# Reading an antibody interface on a DUF433 protein

The starting design is an antibody Fv that sits on a mostly helical face of a DUF433 domain-containing protein from Halobacteria. Every structure and binding effect described here is predicted by computation, not measured.

Target: MPVVKTDDVLGGDPRLEGRRVSVLHVAELVRTGYSPAYVADQFALSLAEVHEAMAYYYDNPDEMDALRERDAEVEEELRDRSNAPTKPA

Starting design: VH: QVQLVQSGAEVKKPGASVKVSCKAFGYDFTKLLIHWVRQAPGQGLEWVGWIFPFIGFAKYAQKFQGRVTMTRDTSISTAYMELSRLRSDDTAVYYCARELPIDGFNGLDVWGQGTMVTVSS VL: DIQMTQSPSSVSASVGDRVTIACRASQDISNGLNWYQQRPGKAPQLLIYAADTLESGVPSRFSGSGSGTDFTLTINSLQPEDFATYYCQQSKGLPLTFGGGTKLEIK

This is the structural model for those sequences.
Amino acid sequence: MPVVKTDDVLGGDPRLEGRRVSVLHVAELVRTGYSPAYVADQFALSLAEVHEAMAYYYDNPDEMDALRERDAEVEEELRDRSNAPTKPA
Amino acid sequence: QVQLVQSGAEVKKPGASVKVSCKAFGYDFTKLLIHWVRQAPGQGLEWVGWIFPFIGFAKYAQKFQGRVTMTRDTSISTAYMELSRLRSDDTAVYYCARELPIDGFNGLDVWGQGTMVTVSS
Amino acid sequence: DIQMTQSPSSVSASVGDRVTIACRASQDISNGLNWYQQRPGKAPQLLIYAADTLESGVPSRFSGSGSGTDFTLTINSLQPEDFATYYCQQSKGLPLTFGGGTKLEIK
């Protein structure tokens, strides 16, 4: 399975094997309306890798919801410190 | 009416940092990529990077990697670009622009008015 | 990186003239090419995307053509507001890259 989790890569988030690109990065762009081919080019991925990320995304909806909720909580906490920092991927 | 409104001009010394803001109006800020593109005086256009406001993920051109940070605040529909360790050759107008996906084709269809950043000793 | 070469770098022309601007990509970009107009002191504005498709509100005197590596912007019957700098841009891959620009000046 080309989706892996590694504790010190992207905070352990599900990602494409051999890449520093998470499933959520890929899937949310595609769901917004960017074509899989365009997203592949943007991340230097194969089209197969993009489709594998989409498959993982749709197979794991509770995990994806939890990751989005965590990201929203981190953004809110950092905003409360009066900074607009780069959000970790 | 869709528009992007940027913060005002900045004058900085070498070694400082600058943070430029880009506020979006008239569309769902979270749904479209925001690109940053700069133009040195009398020169062409140079891509700096993009941010996807929905999740805050960004990609940077290799020459800016390690010096640029792109962020956003979705509660006020605003994107930010911060460039650190400024040099005189960073003097440029910095534009934000949104990317609209149209049937698998994409263009930067709406641009901010630009923010002049001048770096001088 | 995909390099974009524009020619000419500048053109002098009169109102009513027809002007053609060329853009060449260093590798095949299919139809992933956009054209922008930039008036002095203003931000660029999208004219054409996907090599030949006019952006909404762009006058029909503008047209684009080409595929692969060689692309052309044509402006028929120049108007006073068309005197500006024109940039091509490839959207095939990162980094996004622009041509060097073609400045169109009134003769």
């Amino acid at each position: 399975m080309p989706v892996v989790k590694t504790d010190d890569v992207l905070g352990g988030d599900p990602r494409l094997e051999g890449r520093r690109v998470s499933v959520l990065h890929v899937a949310e762009l595609v769901r917004t309306g960017y074509s899989p081919a365009y997203v592949a080019d943007q991340f230097a991925l194969s089209l197969a890798e993009v489709h594998e990320a989409m498959a993982y995304y749709y197979d794991n909806p509770d995990e994806m919801d939890a990751l989005r909720e965590r990201d929203a909580e981190v953004e809110e906490e950092l905003r409360d410190r009066s900074n607009a920092p780069t959000k970790p991927a | 009416q869709v528009q992007l409104v940027q913060s005002g001009a900045e004058v900085k010394k070498p070694g400082a940092s600058v943070k430029v803001s880009c506020k979006a109006f008239g569309y769902d800020f979270t749904k479209l990529l925001i690109h940053w593109v700069r133009q040195a005086p009398g020169q062409g256009l140079e891509w700096v990077g993009w941010i996807f406001p929905f999740i805050g993920f960004a990609k940077y051109a290799q020459k800016f990697q390690g010096r640029v940070t792109m962020t956003r605040d979705t509660s006020i529909s605003t994107a930010y670009m911060e460039l650190s360790r400024l040099r005189s050759d960073d003097t440029a107008v910095y534009y934000c622009a949104r990317e609209l996906p149209i049937d698998g084709f994409n263009g930067l269809d709406v641009w901010g008015q630009g923010t002049m950043v001048t770096v001088s000793s | 990186d995909i390099q974009m070469t524009q020619s000419p770098s500048s053109v002098s022309a009169s109102v009513g003239d027809r002007v053609t601007i060329a853009c060449r990509a260093s590798q095949d970009i299919s139809n992933g090419l956009n054209w922008y107009q930039q008036r002095p002191g203003k931000a660029p504005q999208l004219l054409i995307y996907a090599a030949d498709t006019l952006e909404s509100g762009v006058p029909s005197r503008f047209s684009g053509s080409g595929s692969g590596t060689d692309f052309t912007l044509t402006i028929n019957s120049l108007q006073p507001e068309d005197f500006a700098t024109y940039y091509c841009q490839q959207s095939k891959g990162l980094p996004l890259t622009f041509g060097g620009g073609t400045k169109l000046e009134i003769k």

Numbering runs sequentially along each chain. Binder residues are marked heavy or light, and all others are the target's.

In CDR-H2, heavy Trp50, Phe52, Phe54 and Phe57 spread their rings over His25, Glu28, Leu29, Gln42, Phe43 and Arg68. Heavy Leu33, Glu99, Pro101 and Asn106 gather around Tyr34 and Tyr38. Salt bridges join heavy framework residues Arg72 and Asp73 to Glu75 and Arg79, and light Lys92 to Asp41. Each variant is built on the best design so far, the incumbent, and compared with it.

## Heavy F105G and light G32R

What happens when CDR-H3 loses a ring and CDR-L1 gains an arginine? Predicted affinity is higher, and both swaps carry forward. Light Gly32 had no steady contact, whereas the arginine lies against Tyr38 and forms a salt bridge with Asp41, as suits a long, positive side chain. Heavy Thr74 also gains a hydrogen bond to Glu75. Heavy position 105 has no lasting contact either way, though it may contribute indirectly.

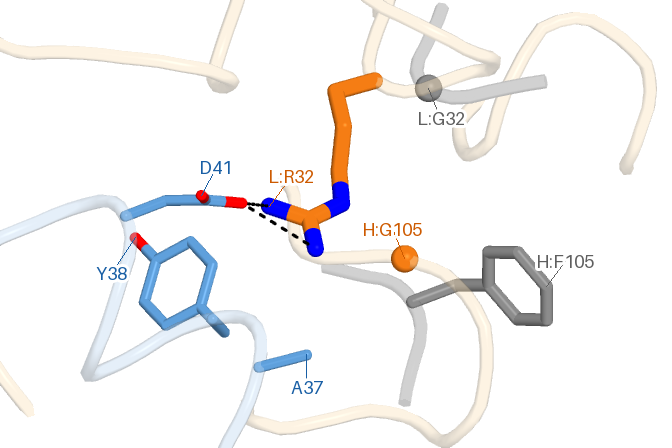
Light G32R and heavy F105G are shown with Ala37, Tyr38 and Asp41, old side chains in gray, new in orange and target residues in blue. Throughout, dashed lines are the polar contacts of just the one model drawn; the description keeps to bonds found in a majority of the models.

## Heavy L32H, F54L and E99P

How does one swap in each heavy loop fare? The variant ranks far worse and has no reliable pose. Heavy Leu32 only grazed Tyr34, but heavy Phe54 rested on Glu28 and Arg68, and heavy Glu99 hydrogen-bonded to Tyr34 and Tyr38. Proline lacks a carboxylate and constrains the backbone, which may upset those bonds.

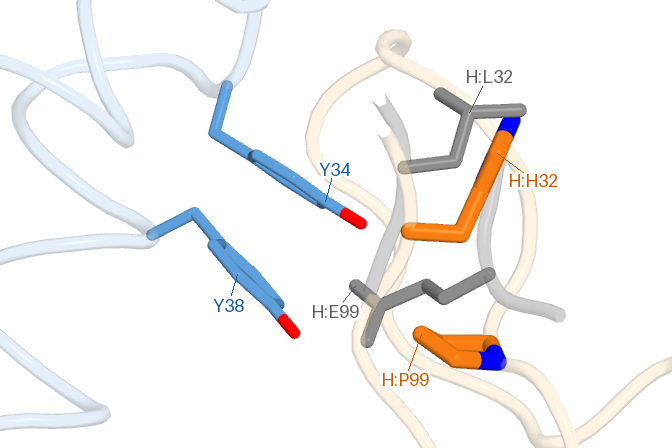
Heavy E99P and L32H appear with Tyr34 and Tyr38.

## Heavy F54S and E99G, light L96W

What if two heavy side chains shrink while one in CDR-L3 grows? By the model, this variant is far less likely to bind, and its placement is uncertain. Glycine cannot reproduce the packing of heavy Glu99 on the tyrosines. Its effect is entangled with losing the heavy Phe54 ring and enlarging light Leu96, which brushed Gln42.

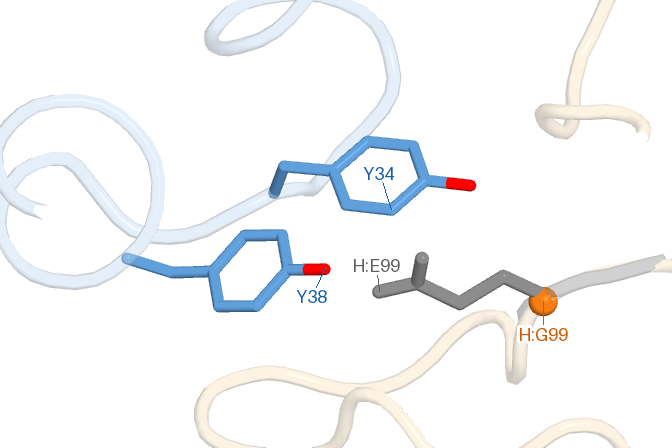
Heavy E99G is laid onto the earlier design's pose beside Tyr34 and Tyr38.

## Heavy E99D and light G93S

What comes of a shorter acid in CDR-H3 and a serine in CDR-L3? Predicted affinity is lower. Heavy Asp99 keeps the hydrogen bonds but no longer packs against Tyr34 or Tyr38, suggesting that reach matters even when charge is preserved. Light position 93 loses its faint touch on Asp41.

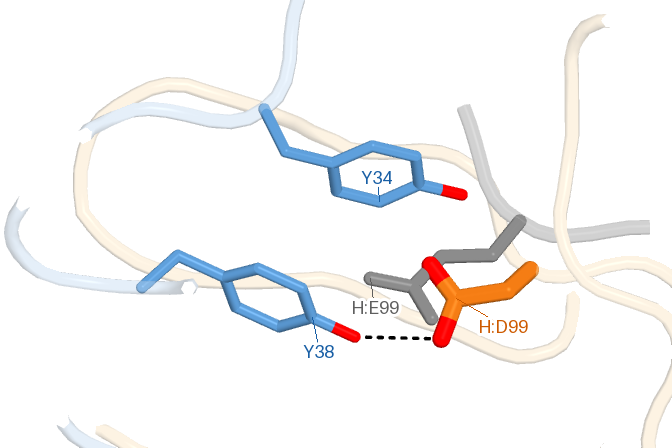
Heavy E99D is drawn with Tyr34 and Tyr38.

## Heavy G56S and E99D

And if that aspartate comes with a serine in CDR-H2? The variant ranks worse. Heavy Asp99 retains its hydrogen bonds and its packing on Tyr34, but stops packing on Tyr38. Heavy Ser56, like the glycine, finds no steady partner. Elsewhere, heavy Lys31 gains a backbone hydrogen bond to Thr32, while heavy Thr74 loses one to Glu75.

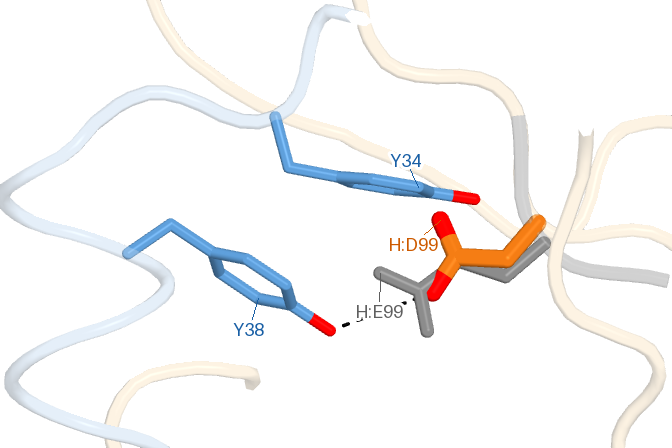
Tyr34 and Tyr38 accompany heavy E99D.

## Heavy F52I and N106Y

What follows from removing a ring in CDR-H2 and adding one in CDR-H3? Predicted affinity is far lower, with no dependable pose. Heavy Phe52 covered Glu28 and Leu29, and heavy Asn106 leaned on Tyr38. Branched isoleucine may fit the helix less well than a flat ring, or the new tyrosine may crowd its neighbors.

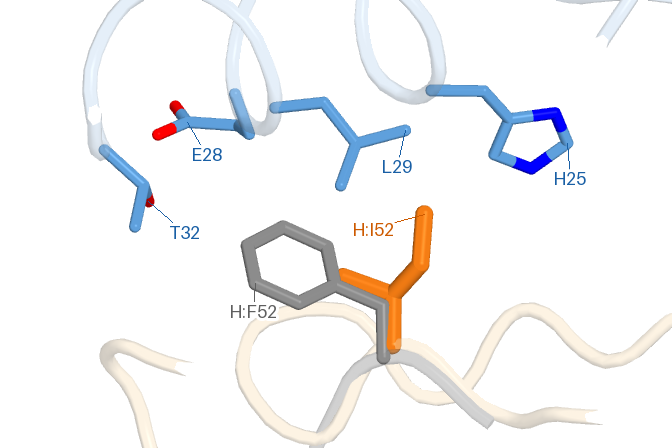
Heavy F52I is placed on the earlier design's pose with His25, Glu28, Leu29 and Thr32.

## Heavy F52M, E99D and P101G

How does methionine in CDR-H2 combine with two smaller residues in CDR-H3? The variant ranks far worse and cannot be placed confidently. All three original residues lay against the target, heavy Pro101 on Gly33 and Tyr34. Methionine and glycine are more flexible than the residues they replace, so the loops may hold their shape less well.

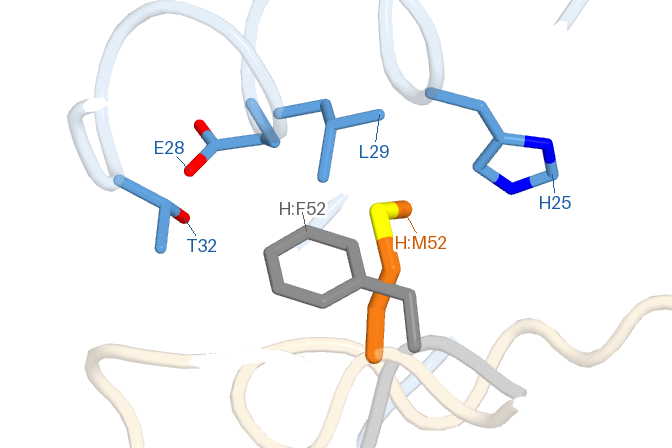
Heavy F52M appears with His25, Glu28, Leu29 and Thr32.

## Heavy N106D and light L96W

What do an added acid in CDR-H3 and a tryptophan in CDR-L3 bring? The variant is less likely to bind, by the model. Heavy Asp106 still rests on Tyr38, and light Trp96 turns a glancing contact with Gln42 into a hydrogen bond. However, heavy Trp50 loses its own bond to Gln42, and heavy Phe54 leaves Arg68. A new contact may come at an old one's expense.

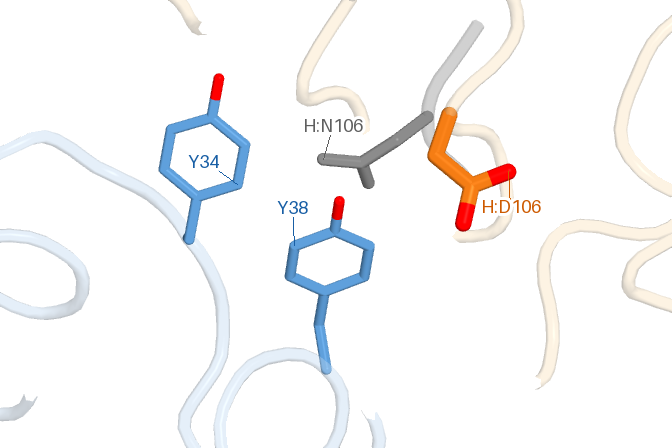
Heavy N106D is shown with Tyr34 and Tyr38.

## Heavy L32W, L33M and F52M

What about two swaps in CDR-H1 alongside methionine in CDR-H2? Predicted affinity is far lower, and no trustworthy pose emerges. Heavy Leu32 was peripheral, but heavy Leu33 spanned Leu29 and Tyr34, and heavy Phe52 also met Leu29. Replacing both may disturb a shared hydrophobic patch.

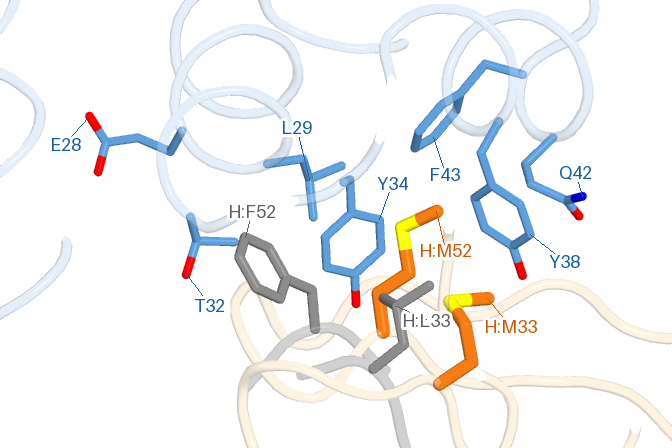
Heavy F52M and L33M are drawn with target residues including Glu28, Leu29 and Tyr34.

## Heavy F54H and F57L, light G93M

Where does the design land with two CDR-H2 phenylalanines replaced and a methionine in CDR-L3? It ranks far worse. Heavy His54 hydrogen-bonds to Glu28 but misses Arg68, heavy Leu57 keeps the contacts with His25 and Phe43, and light Met93 loses the glycine's brush with Asp41. Heavy Trp50 comes away from Phe43, while other packing is gained. These mixed changes do not readily explain so large a drop.

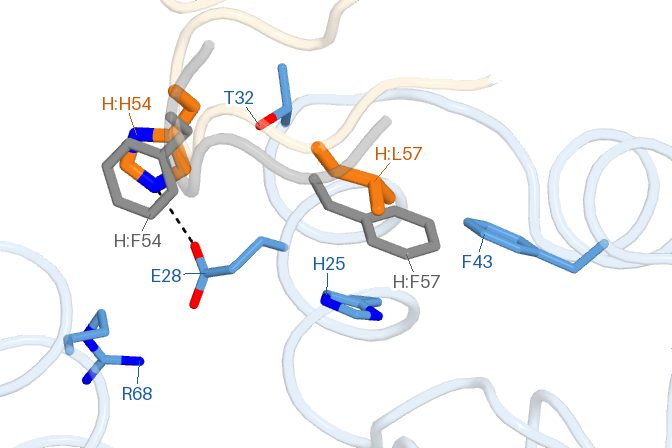
Heavy F57L and F54H appear with His25, Glu28, Thr32, Phe43 and Arg68.

## Heavy F54G and G56S, light G93S

What if a CDR-H2 ring becomes glycine while two glycines become serine? The variant ranks better and becomes the incumbent. Heavy Gly54 gives up Glu28 and Arg68 and only skims Asp71. Its neighbors engage instead: heavy Ile55 settles against Glu28 and Asp71, heavy Ser56 makes a backbone hydrogen bond to Asp71, and heavy Arg72 adds a salt bridge there.

Glycine's backbone freedom may allow this arrangement. Both serines appeared earlier in losing variants with heavy E99D, so those losses did not rule them out.

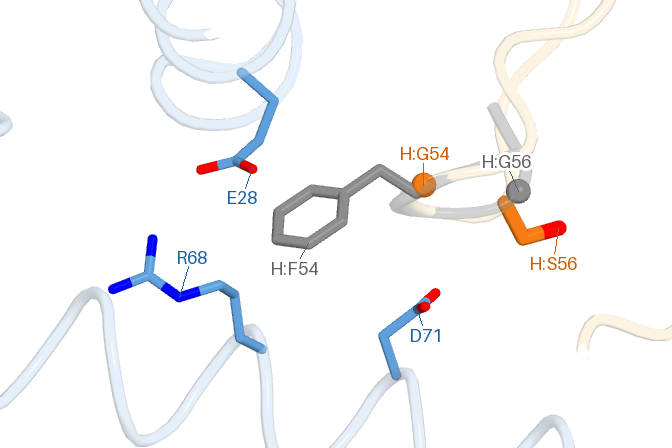
Heavy F54G and G56S are shown with Glu28, Arg68 and Asp71.

## Heavy L32W and I102G

How does more bulk in CDR-H1 pair with less in CDR-H3? This variant is more likely to bind, by the model, and both swaps are kept. Where leucine grazed Tyr34, the broad ring of heavy Trp32 covers Thr32 and Tyr34, and heavy Lys31 gains a backbone hydrogen bond to Thr32. Heavy position 102 has no steady contact before or after. The tryptophan offers the likelier explanation, though it is not tested alone.

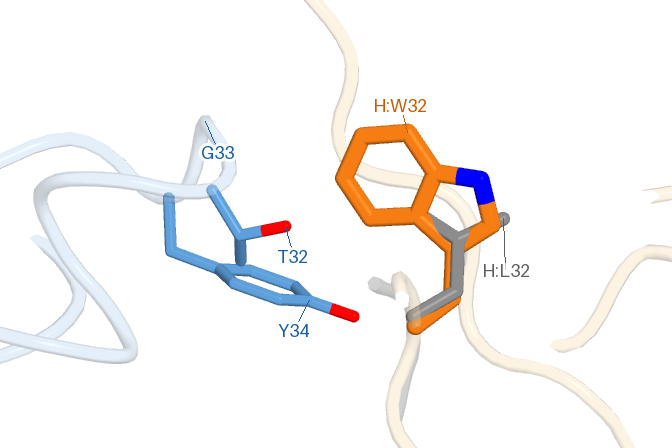
Heavy L32W is drawn with Thr32, Gly33 and Tyr34.

## Heavy F52A and light S91T

What results from alanine in CDR-H2 and threonine in CDR-L3? Predicted affinity is far lower. Heavy Ala52 loses the ring's hold on Glu28, Leu29 and Thr32, and heavy Trp32 also stops packing on Thr32 and Tyr34. Light Thr91 keeps the serine's backbone hydrogen bond to Gln42. The missing ring is the probable cause, and new hydrogen bonds from CDR-H3 do not compensate.

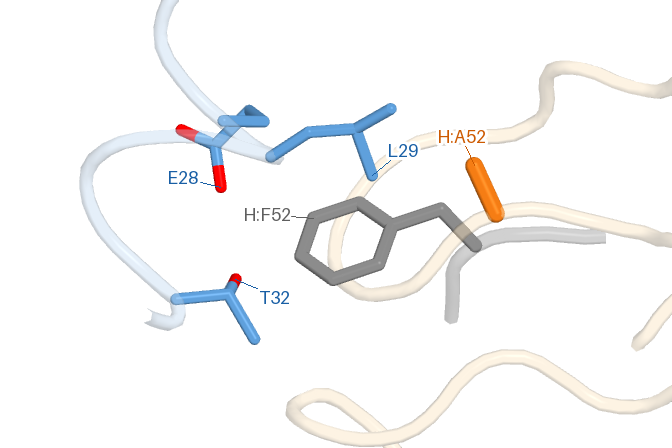
Heavy F52A appears with Glu28, Leu29 and Thr32.

## Heavy W32Y and E99D

How do two conservative swaps, ring for ring and acid for acid, turn out? The variant ranks far worse. Heavy Tyr32 leaves Thr32 and scarcely reaches Tyr34, while heavy Asp99 keeps its hydrogen bonds but loses its packing. Heavy Ile55 and Ser56 also lose contacts with Asp71. Both replacements may be too small to fill the same space.

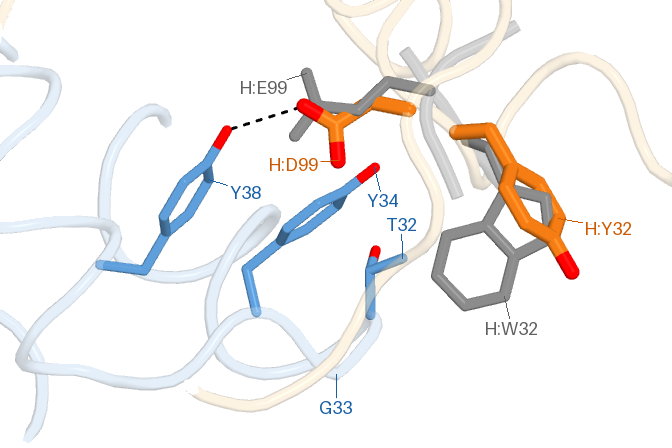
Heavy E99D and W32Y are shown with Thr32, Gly33, Tyr34 and Tyr38.

## Heavy E99G and N106G

What do two more glycines do in CDR-H3? The model finds the variant far less likely to bind and gives it no convincing pose. Both deleted side chains lay against Tyr38, so that ring probably loses support, and the loop may become too mobile.

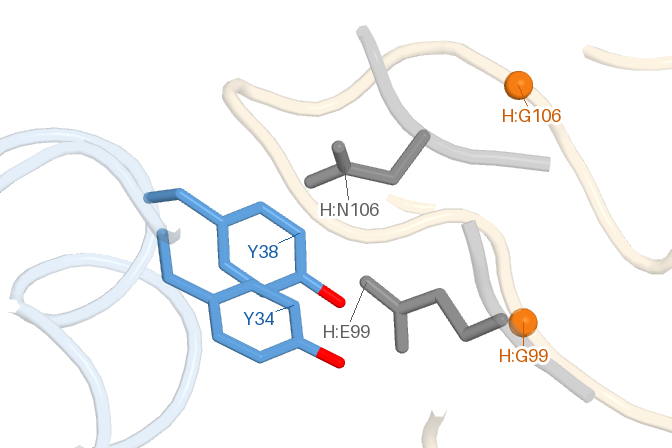
Heavy E99G and N106G are drawn with Tyr34 and Tyr38.

## Heavy W50Y and light S91Q

What about a smaller ring in CDR-H2 and a longer polar residue in CDR-L3? Predicted affinity is far lower, and the pose is unresolved. Heavy Trp50 rested on Phe43, and light Ser91 made a backbone hydrogen bond to Gln42. Tyrosine may leave a gap, or glutamine may crowd the site.

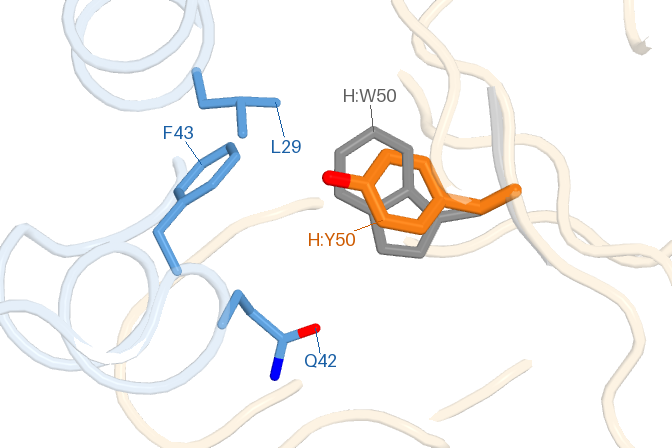
Heavy W50Y is overlaid on the earlier design's pose with Leu29, Gln42 and Phe43.

## What this target wants from a binder

The best design carries heavy L32W, F54G, G56S, I102G and F105G, with light G32R and G93S. It ranks far better than the start, and its interface is predicted with confidence.

Final design: VH: QVQLVQSGAEVKKPGASVKVSCKAFGYDFTKWLIHWVRQAPGQGLEWVGWIFPGISFAKYAQKFQGRVTMTRDTSISTAYMELSRLRSDDTAVYYCARELPGDGGNGLDVWGQGTMVTVSS VL: DIQMTQSPSSVSASVGDRVTIACRASQDISNRLNWYQQRPGKAPQLLIYAADTLESGVPSRFSGSGSGTDFTLTINSLQPEDFATYYCQQSKSLPLTFGGGTKLEIK

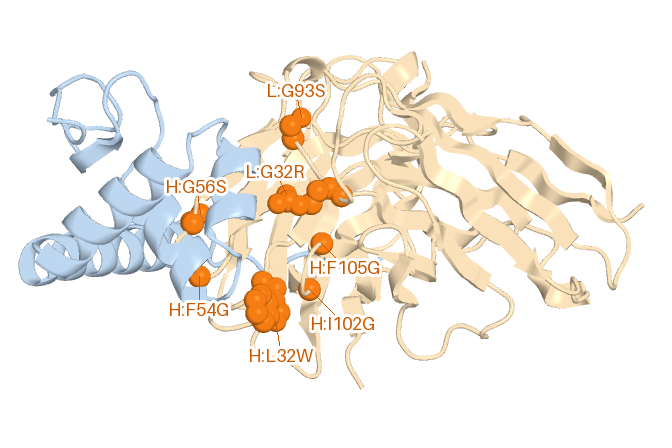
The final complex shows the target in pale blue and the binder in pale orange, with side chains that differ from the start as orange spheres.

The predictions favor broad hydrophobic coverage of Leu29, Thr32, Tyr34 and Phe43, supplied by heavy Trp32, Leu33, Trp50, Phe52 and Phe57. Around Tyr34 and Tyr38, they favor heavy Glu99, long enough both to hydrogen-bond and to pack, supported by heavy Pro101 and Asn106.

They also favor complementary charges: light Arg32 and Lys92 at Asp41, heavy Arg72 at Asp71 and Glu75, and heavy Asp73 at Arg79. Near Asp71, the preferred arrangement is a compact stretch of heavy Gly54, Ile55 and Ser56.

Because the swaps come in groups, individual effects remain inferences. Still, every variant that replaces heavy Phe52 or Glu99 ranks worse, so the predictions argue most consistently against removing that ring or shortening that acid.